# Shaping a minibinder against acetyl-CoA synthetase

The target is acetyl-CoA synthetase from Desulfococcus sp. 4484_242.

Target sequence: MKLNLSNADQVRAAFEVIMKNAGKVAPRENIVGTLLSPMVPPGQECIIGMIRDTQFGPVIMFGLGGIFVEVLKDVSFRVAPLADEDIDEMIREIKGYKILTGVRGEKAKDIESIKGVLAKLSEIVIDNPEINELDLNPVIVHEKGLSIVDSRVLIG

Starting binder, the first template: DDDDDEYNVTVRIRVRSEDDEEEFVIEPPGPVPKLSPEELRESMRTIGRAVRLYFPGDGYEITIDAEPAVEGDGPSETVRLRRR

Computed backbone of the complex, before any changes:
């Protein structure tokens, strides 16, 4: 199913579909996670982003949040459209991959949900060239599902 | 006369902190048309903005290597942008 995004309202609707398919979604506010949803399960923080280059196309980024990105630079990039192999490689390529699979008795996080978000993002940015930037940060990946806590979309 | 020449592009991004350096390689999924100097500068600005978004405060260097998609169709080119 593809969304046809020809104006700001349609882009917003597509963005909401991404967030809905990714599981529980906070509406871009940390306050929701503190006050209205104090029960957001713990999980692994991730970041998913897209920046469109006019010449090279939409560049999608994946990484673990916090110090993994900011200090360790532990991220991966691929240019959309993403094949299934690109998505698998993006996730496995980061040095922190083992944290997602479960270490020291911790259960694996829902990597299939991450793949779903990446696949959907790839479809949307290919189908909607007016989207210049998209940022899902943070994304909290649980044992089942994920929560997109904050998001930004730049059009035009 | 072949104005439809295409290039295989490799973008390398080096991000530096005091004691560490990381390199990221980005390759478009297929060859792209030849790029004017202005188009290359535009891409450098876009990629530079992305680097500053994800790695604020770090120095970086962006290298774009373009090689003809057909072997022997002309010279390879390399363009660099560096920020401290």
């Amino acid at each position: 199913m593809k969304l046809n995004l020809s104006n700001a309202d349609q882009v917003r609707a597509a963005f909401e579909v991404i967030m809905k398919n990714a599981g529980k979604v906070a509406p871009r506010e940390n306050i929701v996670g503190t006050l209205l949803s104090p029960m957001v399960p713990p999980g692994q923080e991730c970041i998913i982003g897209m920046i469109r280059d006019t010449q090279f196309g939409p560049v999608i980024m994946f990484g673990l949040g916090g110090i993994f990105v900011e200090v360790l630079k532990d991220v991966s990039f691929r240019v959309a459209p993403l094949a299934d192999e690109d998505i698998d490689e993006m996730i496995r390529e980061i040095k922190g991959y083992k944290i997602l699979t479960g270490v020291r008795g911790e259960k694996a996080k829902d990597i299939e949900s991450i793949k779903g978000v990446l696949a959907k993002l790839s479809e949307i940015v290919i189908d909607n060239p007016e989207i210049n930037e998209l940022d899902l940060n943070p994304v909290i990946v649980h044992e089942k599902g994920l929560s997109i806590v904050d998001s930004r979309v730049l059009i035009g | 006369d072949d104005d439809d020449d295409e290039y295989n592009v490799t973008v390398r991004i080096r991000v530096r902190s005091e004691d560490d350096e990381e390199e990221f390689v980005i390759e478009p999924p297929g060859p792209v048309p030849k790029l004017s100097p202005e188009e290359l500068r535009e891409s450098m600005r876009t990629i530079g903005r992305a680097v500053r978004l994800y790695f604020p405060g770090d120095g970086y260097e962006i290298t774009i290597d373009a090689e003809p998609a057909v072997e022997g169709d002309g010279p390879s080119e390399t363009v660099r942008l560096r920020r401290r």

Every structure here is a prediction, and every effect on binding is computed from those models rather than measured.

## Tryptophan in place of Glu39

Q: What does tryptophan in place of Glu39 do in the binder's helix?

A: Computed binding goes down sharply. Glu39 rests against the target's Gln55, whereas the variant has no reliable placement on the target. The bulky ring may fit poorly beside this polar loop residue.

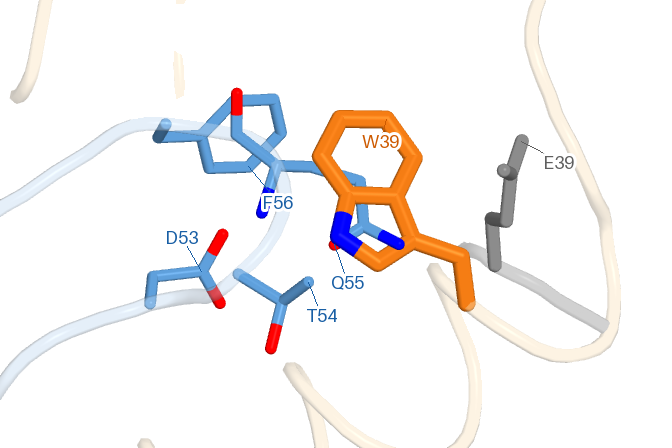
Tryptophan (orange) in place of Glu39 (gray), overlaid on the template's pose, with target residues Asp53 to Phe56 (blue). Only one of the repeated predictions is pictured each time, with dashes for its possible hydrogen bonds; a bond that most other predictions lack is treated as absent in the text.

## Tyrosine in place of Gly30

Q: How does a binder loop take tyrosine in place of Gly30?

A: The variant comes out far behind in the prediction, its docking uncertain. Gly30 has no consistent target partner, so contacts do not explain this. The loop may need glycine's backbone freedom.

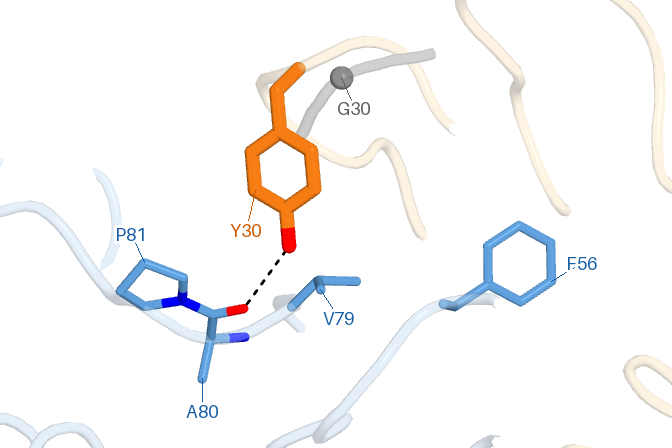
Tyrosine in place of Gly30, with target Phe56, Val79, Ala80 and Pro81.

## Leucine in place of Val32

Q: What about leucine in place of Val32, in the same loop?

A: It is expected to hurt. Valine only grazes target Gln55, while leucine lies against target Phe56. Elsewhere, binder Tyr54 loses contact with target Phe77, which may outweigh the local gain in this template.

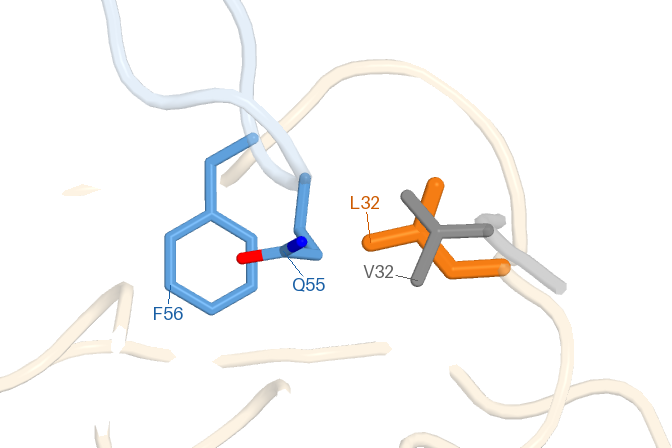
Leucine in place of Val32, with target Gln55 and Phe56.

## Leucine in place of Pro29

Q: How does leucine in place of the binder's Pro29 fare?

A: Computed binding drops steeply. Proline sits against target Val79, and with leucine no convincing complex emerges. Both are hydrophobic, so proline's rigid ring may be what holds this loop in position.

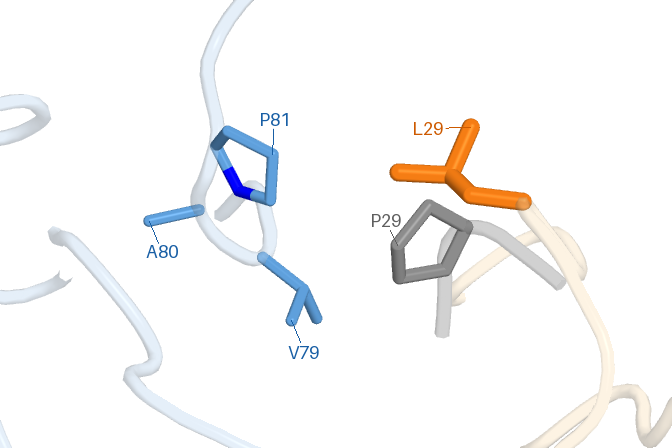
Leucine in place of Pro29, overlaid on the template's pose, with target Val79, Ala80 and Pro81.

## Aspartate in place of Ala50

Q: What follows from aspartate in place of Ala50 in the binder's helix?

A: This is expected to hurt badly. Alanine's methyl group meets target Ile51, and the variant cannot be placed with confidence. Burying a charge against that hydrophobic strand residue is probably costly.

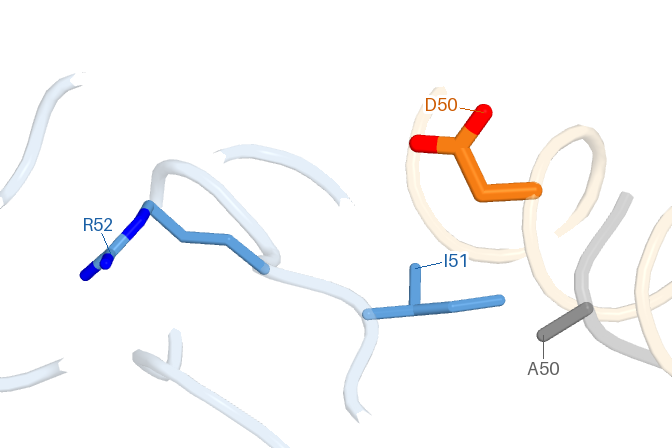
Aspartate in place of Ala50, overlaid on the template's pose, with target Ile51 and Arg52.

## Glutamate in place of Pro28

Q: And glutamate in place of Pro28 in the binder's loop?

A: The prediction puts it far behind. Pro28 touches the ring of target Phe56, but glutamate leaves the binding mode unresolved. A flexible, charged side chain likely suits that aromatic surface poorly.

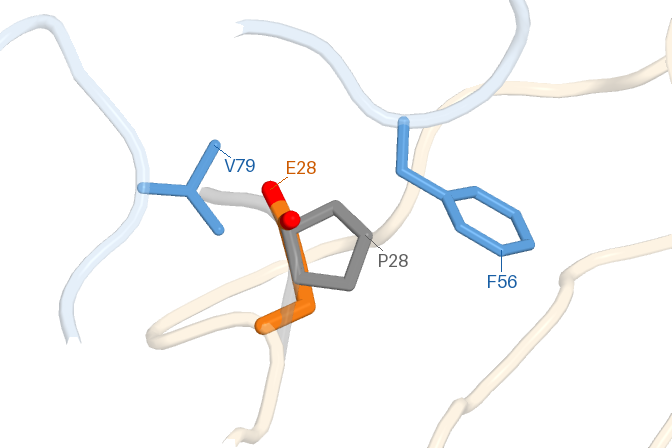
Glutamate in place of Pro28, overlaid on the template's pose, with target Phe56 and Val79.

## Isoleucine in place of Arg49, leucine in place of Tyr54

Q: What if the binder's helix carries isoleucine in place of Arg49 and leucine in place of Tyr54?

A: Computed binding goes down a long way. In the template, Arg49 forms a salt bridge with target Glu133, and Tyr54 lies against target Met61 and Phe77. The variant docks unreliably. Isoleucine cannot pair with a charge, but the two effects cannot be separated.

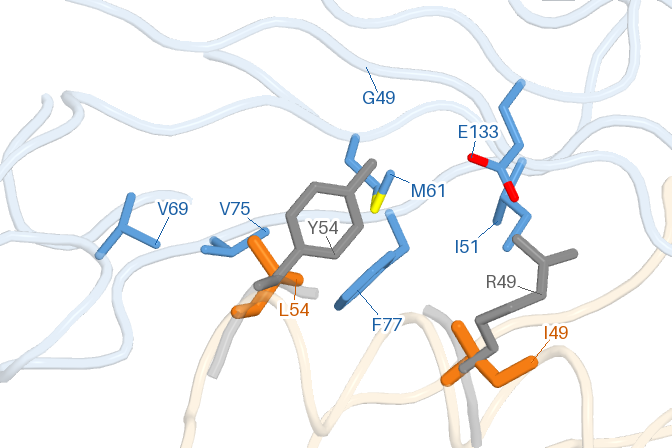
Isoleucine in place of Arg49 and leucine in place of Tyr54, with target residues including Met61, Phe77 and Glu133.

## Leucine in place of Ser43, valine in place of Ile64

Q: How does the binder respond to leucine in place of Ser43 plus valine in place of Ile64?

A: The pair is expected to hurt greatly. Ser43 in the helix and Ile64 in the third strand both touch target Phe56, and the serine hydrogen-bonds to target Asp53. The variant lacks that hydroxyl and gives no dependable complex, though either substitution could be responsible.

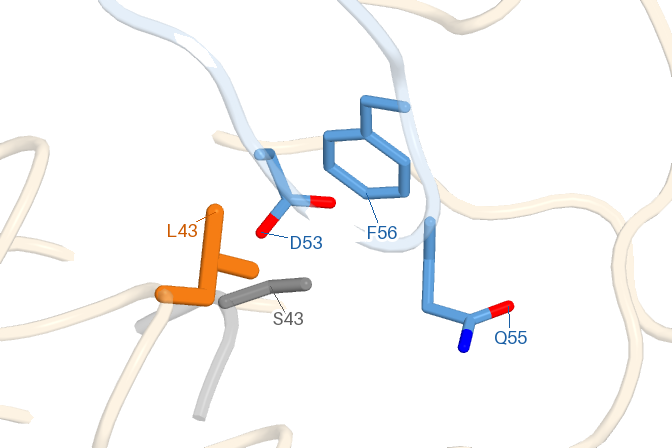
Leucine in place of Ser43, with target Asp53, Gln55 and Phe56.

## Phenylalanine in place of Tyr54

Q: What is the effect of phenylalanine in place of the binder's Tyr54?

A: It falls far behind in the prediction. The ring that met target Met61 and Phe77 remains, yet the binder's placement becomes uncertain. Only the hydroxyl is gone, suggesting that a polar tip matters, although tyrosine shows no hydrogen bond to the target.

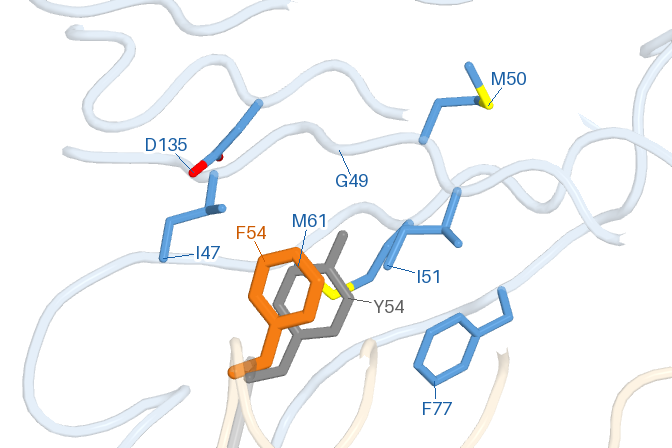
Phenylalanine in place of Tyr54, with target residues including Met61, Phe77 and Asp135.

## Valine in place of Tyr54

Q: How does valine in place of the binder's Tyr54 compare with the template?

A: Computed binding is much lower, with no trustworthy docked arrangement. Valine has no polar tip and is probably too short to reproduce tyrosine's contacts with target Met61 and Phe77.

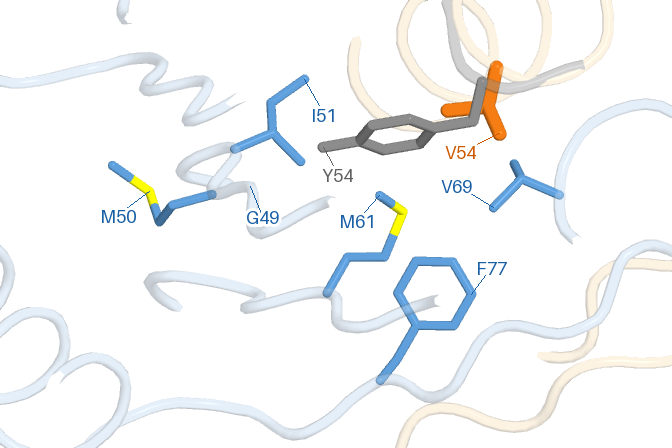
Valine in place of Tyr54, with target residues including Met61, Val69 and Phe77.

## Leucine in place of Val9

Q: What does leucine in place of Val9 do in the binder's first strand?

A: It is expected to hurt severely. Val9 touches target Phe56, while the variant finds no clear seat on the target. Compact, beta-branched valine may better suit both the strand and the available space.

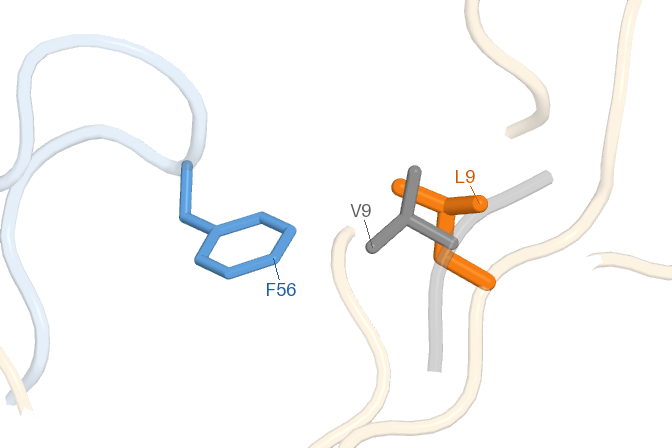
Leucine in place of Val9, with target Phe56.

## Isoleucine in place of Val11

Q: On the same binder strand, what about isoleucine in place of Val11?

A: Computed binding goes up, and this variant becomes the template. Both side chains contact target Phe56, and isoleucine's extra carbon may fill the space better while keeping beta-branching. Contacts alone do not explain the gain: binder Ile26 loses target Val59, and binder Ile47 loses target Phe56.

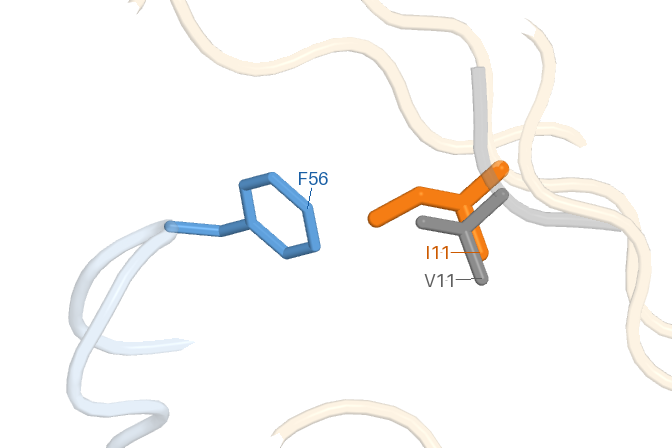
Isoleucine in place of Val11, with target Phe56.

## Tyrosine in place of Val9

Q: How does this template take tyrosine in place of Val9?

A: The variant comes out behind in the prediction. Tyrosine keeps the contact with target Phe56, but the interface shifts. Binder Ile13 gains target Phe77, and binder Ser17 and Asp20 form a hydrogen bond and a salt bridge, respectively, with target Lys73. Meanwhile, binder Glu39 and Glu42 lose their hold on the target loop bearing Thr54 and Gln55. The larger ring may push that loop away from the helix.

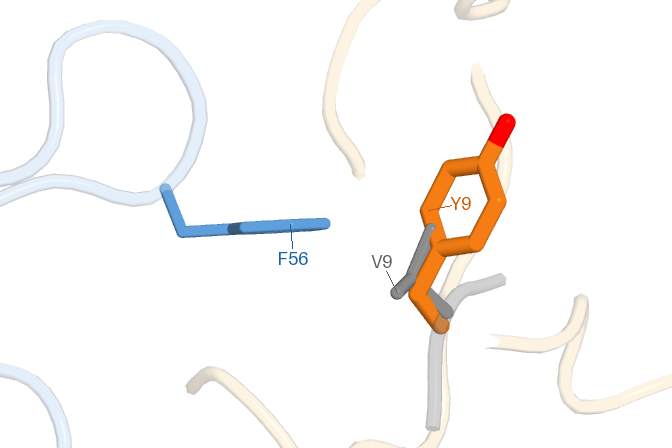
Tyrosine in place of Val9, with target Phe56.

## Tyrosine in place of Leu53

Q: What comes of tyrosine in place of Leu53 in the binder's helix?

A: Computed binding is about level, so the template keeps leucine. Leu53 only brushes target Ile51, whereas tyrosine hydrogen-bonds to target Asp135 and leans on target Arg152. Binder Ile26 and Thr46 gain target Val59 and Ile51, respectively, while binder Tyr54 loses target Phe77. Added contacts need not raise predicted affinity.

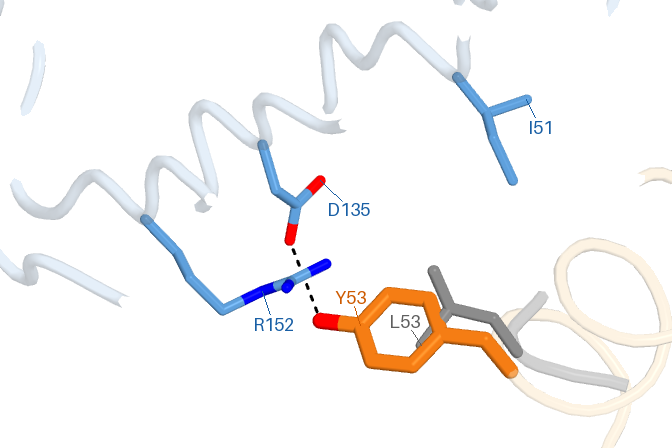
Tyrosine in place of Leu53, with target Ile51, Asp135 and Arg152.

## Leucine in place of Phe55

Q: How does leucine in place of Phe55 fare, just past the binder's helix?

A: The prediction leaves it far behind. Phenylalanine spans target Val69, Lys73 and Val75, and with leucine the docking is in doubt. This patch seems to need a broad aromatic face.

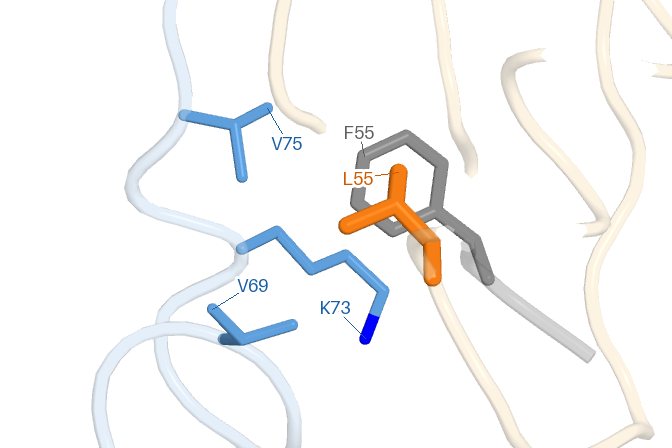
Leucine in place of Phe55, with target Val69, Lys73 and Val75.

## Alanine in place of Met44, tryptophan in place of Phe55

Q: What if the binder has alanine in place of Met44 and tryptophan in place of Phe55?

A: Together they are expected to help, and both enter the template. Tryptophan keeps target Lys73 and Val75, reaches target Glu70 and Phe77, and hydrogen-bonds to the backbone of target Val69, which phenylalanine's ring cannot do. Binder Glu42 loses its bond to target Thr54, and binder Tyr54 parts from target Phe77. Neither residue at binder position 44 consistently touches the target, so tryptophan offers a plausible explanation, but no variant isolates it.

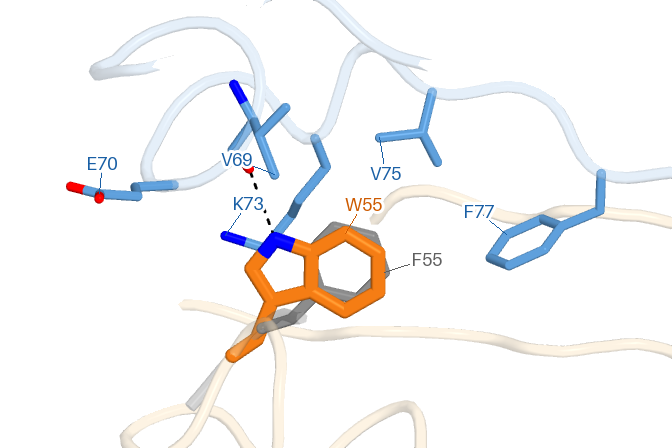
Tryptophan in place of Phe55, with target Val69, Glu70, Lys73, Val75 and Phe77.

## Leucine in place of Val32

Q: What does leucine in place of Val32 do in the current template?

A: Here it comes out ahead in the prediction and is carried forward. Val32 already touches target Phe56 in this template; leucine keeps that contact, and binder Pro28 gains target Val79. The same substitution lowers computed binding in the starting design, so the intervening changes may have positioned the loop to accept a longer side chain.

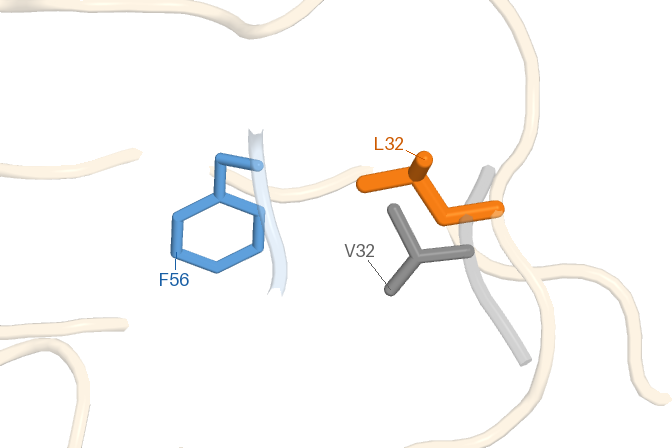
Leucine in place of Val32, with target Phe56.

## Arginine in place of Tyr54

Q: What happens with arginine in place of the binder's Tyr54?

A: Computed binding goes up, and arginine joins the template. Tyrosine's contact with target Met61 is preserved, and arginine adds contact with target Val69 and a salt bridge to target Asp135. A long side chain with a polar end seems to suit this site, which also fits the losses with phenylalanine, valine and the leucine-containing pair.

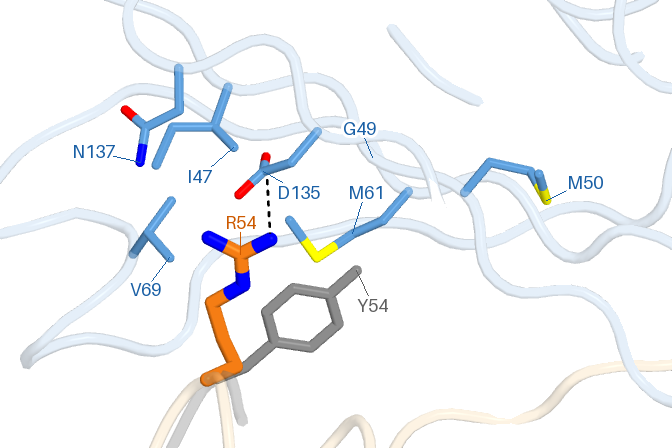
Arginine in place of Tyr54, with target residues including Met61, Val69 and Asp135.

## The resulting design

The best design overall carries Ile11, Leu32, Ala44, Arg54 and Trp55. It comes out far ahead of the start in the prediction, with a confidently modelled interface.

Final sequence: DDDDDEYNVTIRIRVRSEDDEEEFVIEPPGPLPKLSPEELRESARTIGRAVRLRWPGDGYEITIDAEPAVEGDGPSETVRLRRR

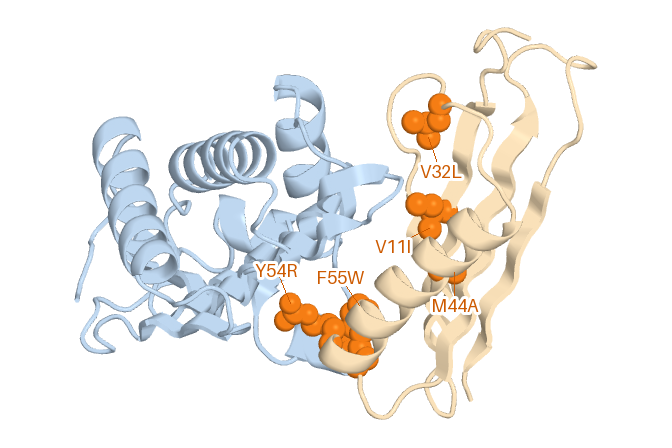
The whole final complex, with the target pale blue, the binder pale orange and side chains that differ from the start as orange spheres.

## What this target wants from a binder

The predictions favor a closely fitted hydrophobic cradle for target Phe56, built from binder Val9, Ile11, Pro28, Leu32, Leu35 and Ile64, though leucine's benefit at 32 depends on context. Binder Phe24 and Ile26 cover target Phe77, while binder Pro29 and Ala50 meet target Val79 and Ile51, respectively.

They also favor a long, polar-tipped residue at binder position 54, with arginine reaching target Asp135, and a large aromatic at 55, where tryptophan can bond to the target backbone. The best model retains binder Ser43's hydrogen bond to target Asp53, and salt bridges from binder Glu22, Arg49 and Asp58 to target Lys95, Glu133 and Lys73, in that order.

On the binder, the predictions argue against acidic residues at 28 or 50, larger residues at 9, bulky aromatics at 30 or 39, leucine at 29 or 55, and a purely nonpolar side chain at 54.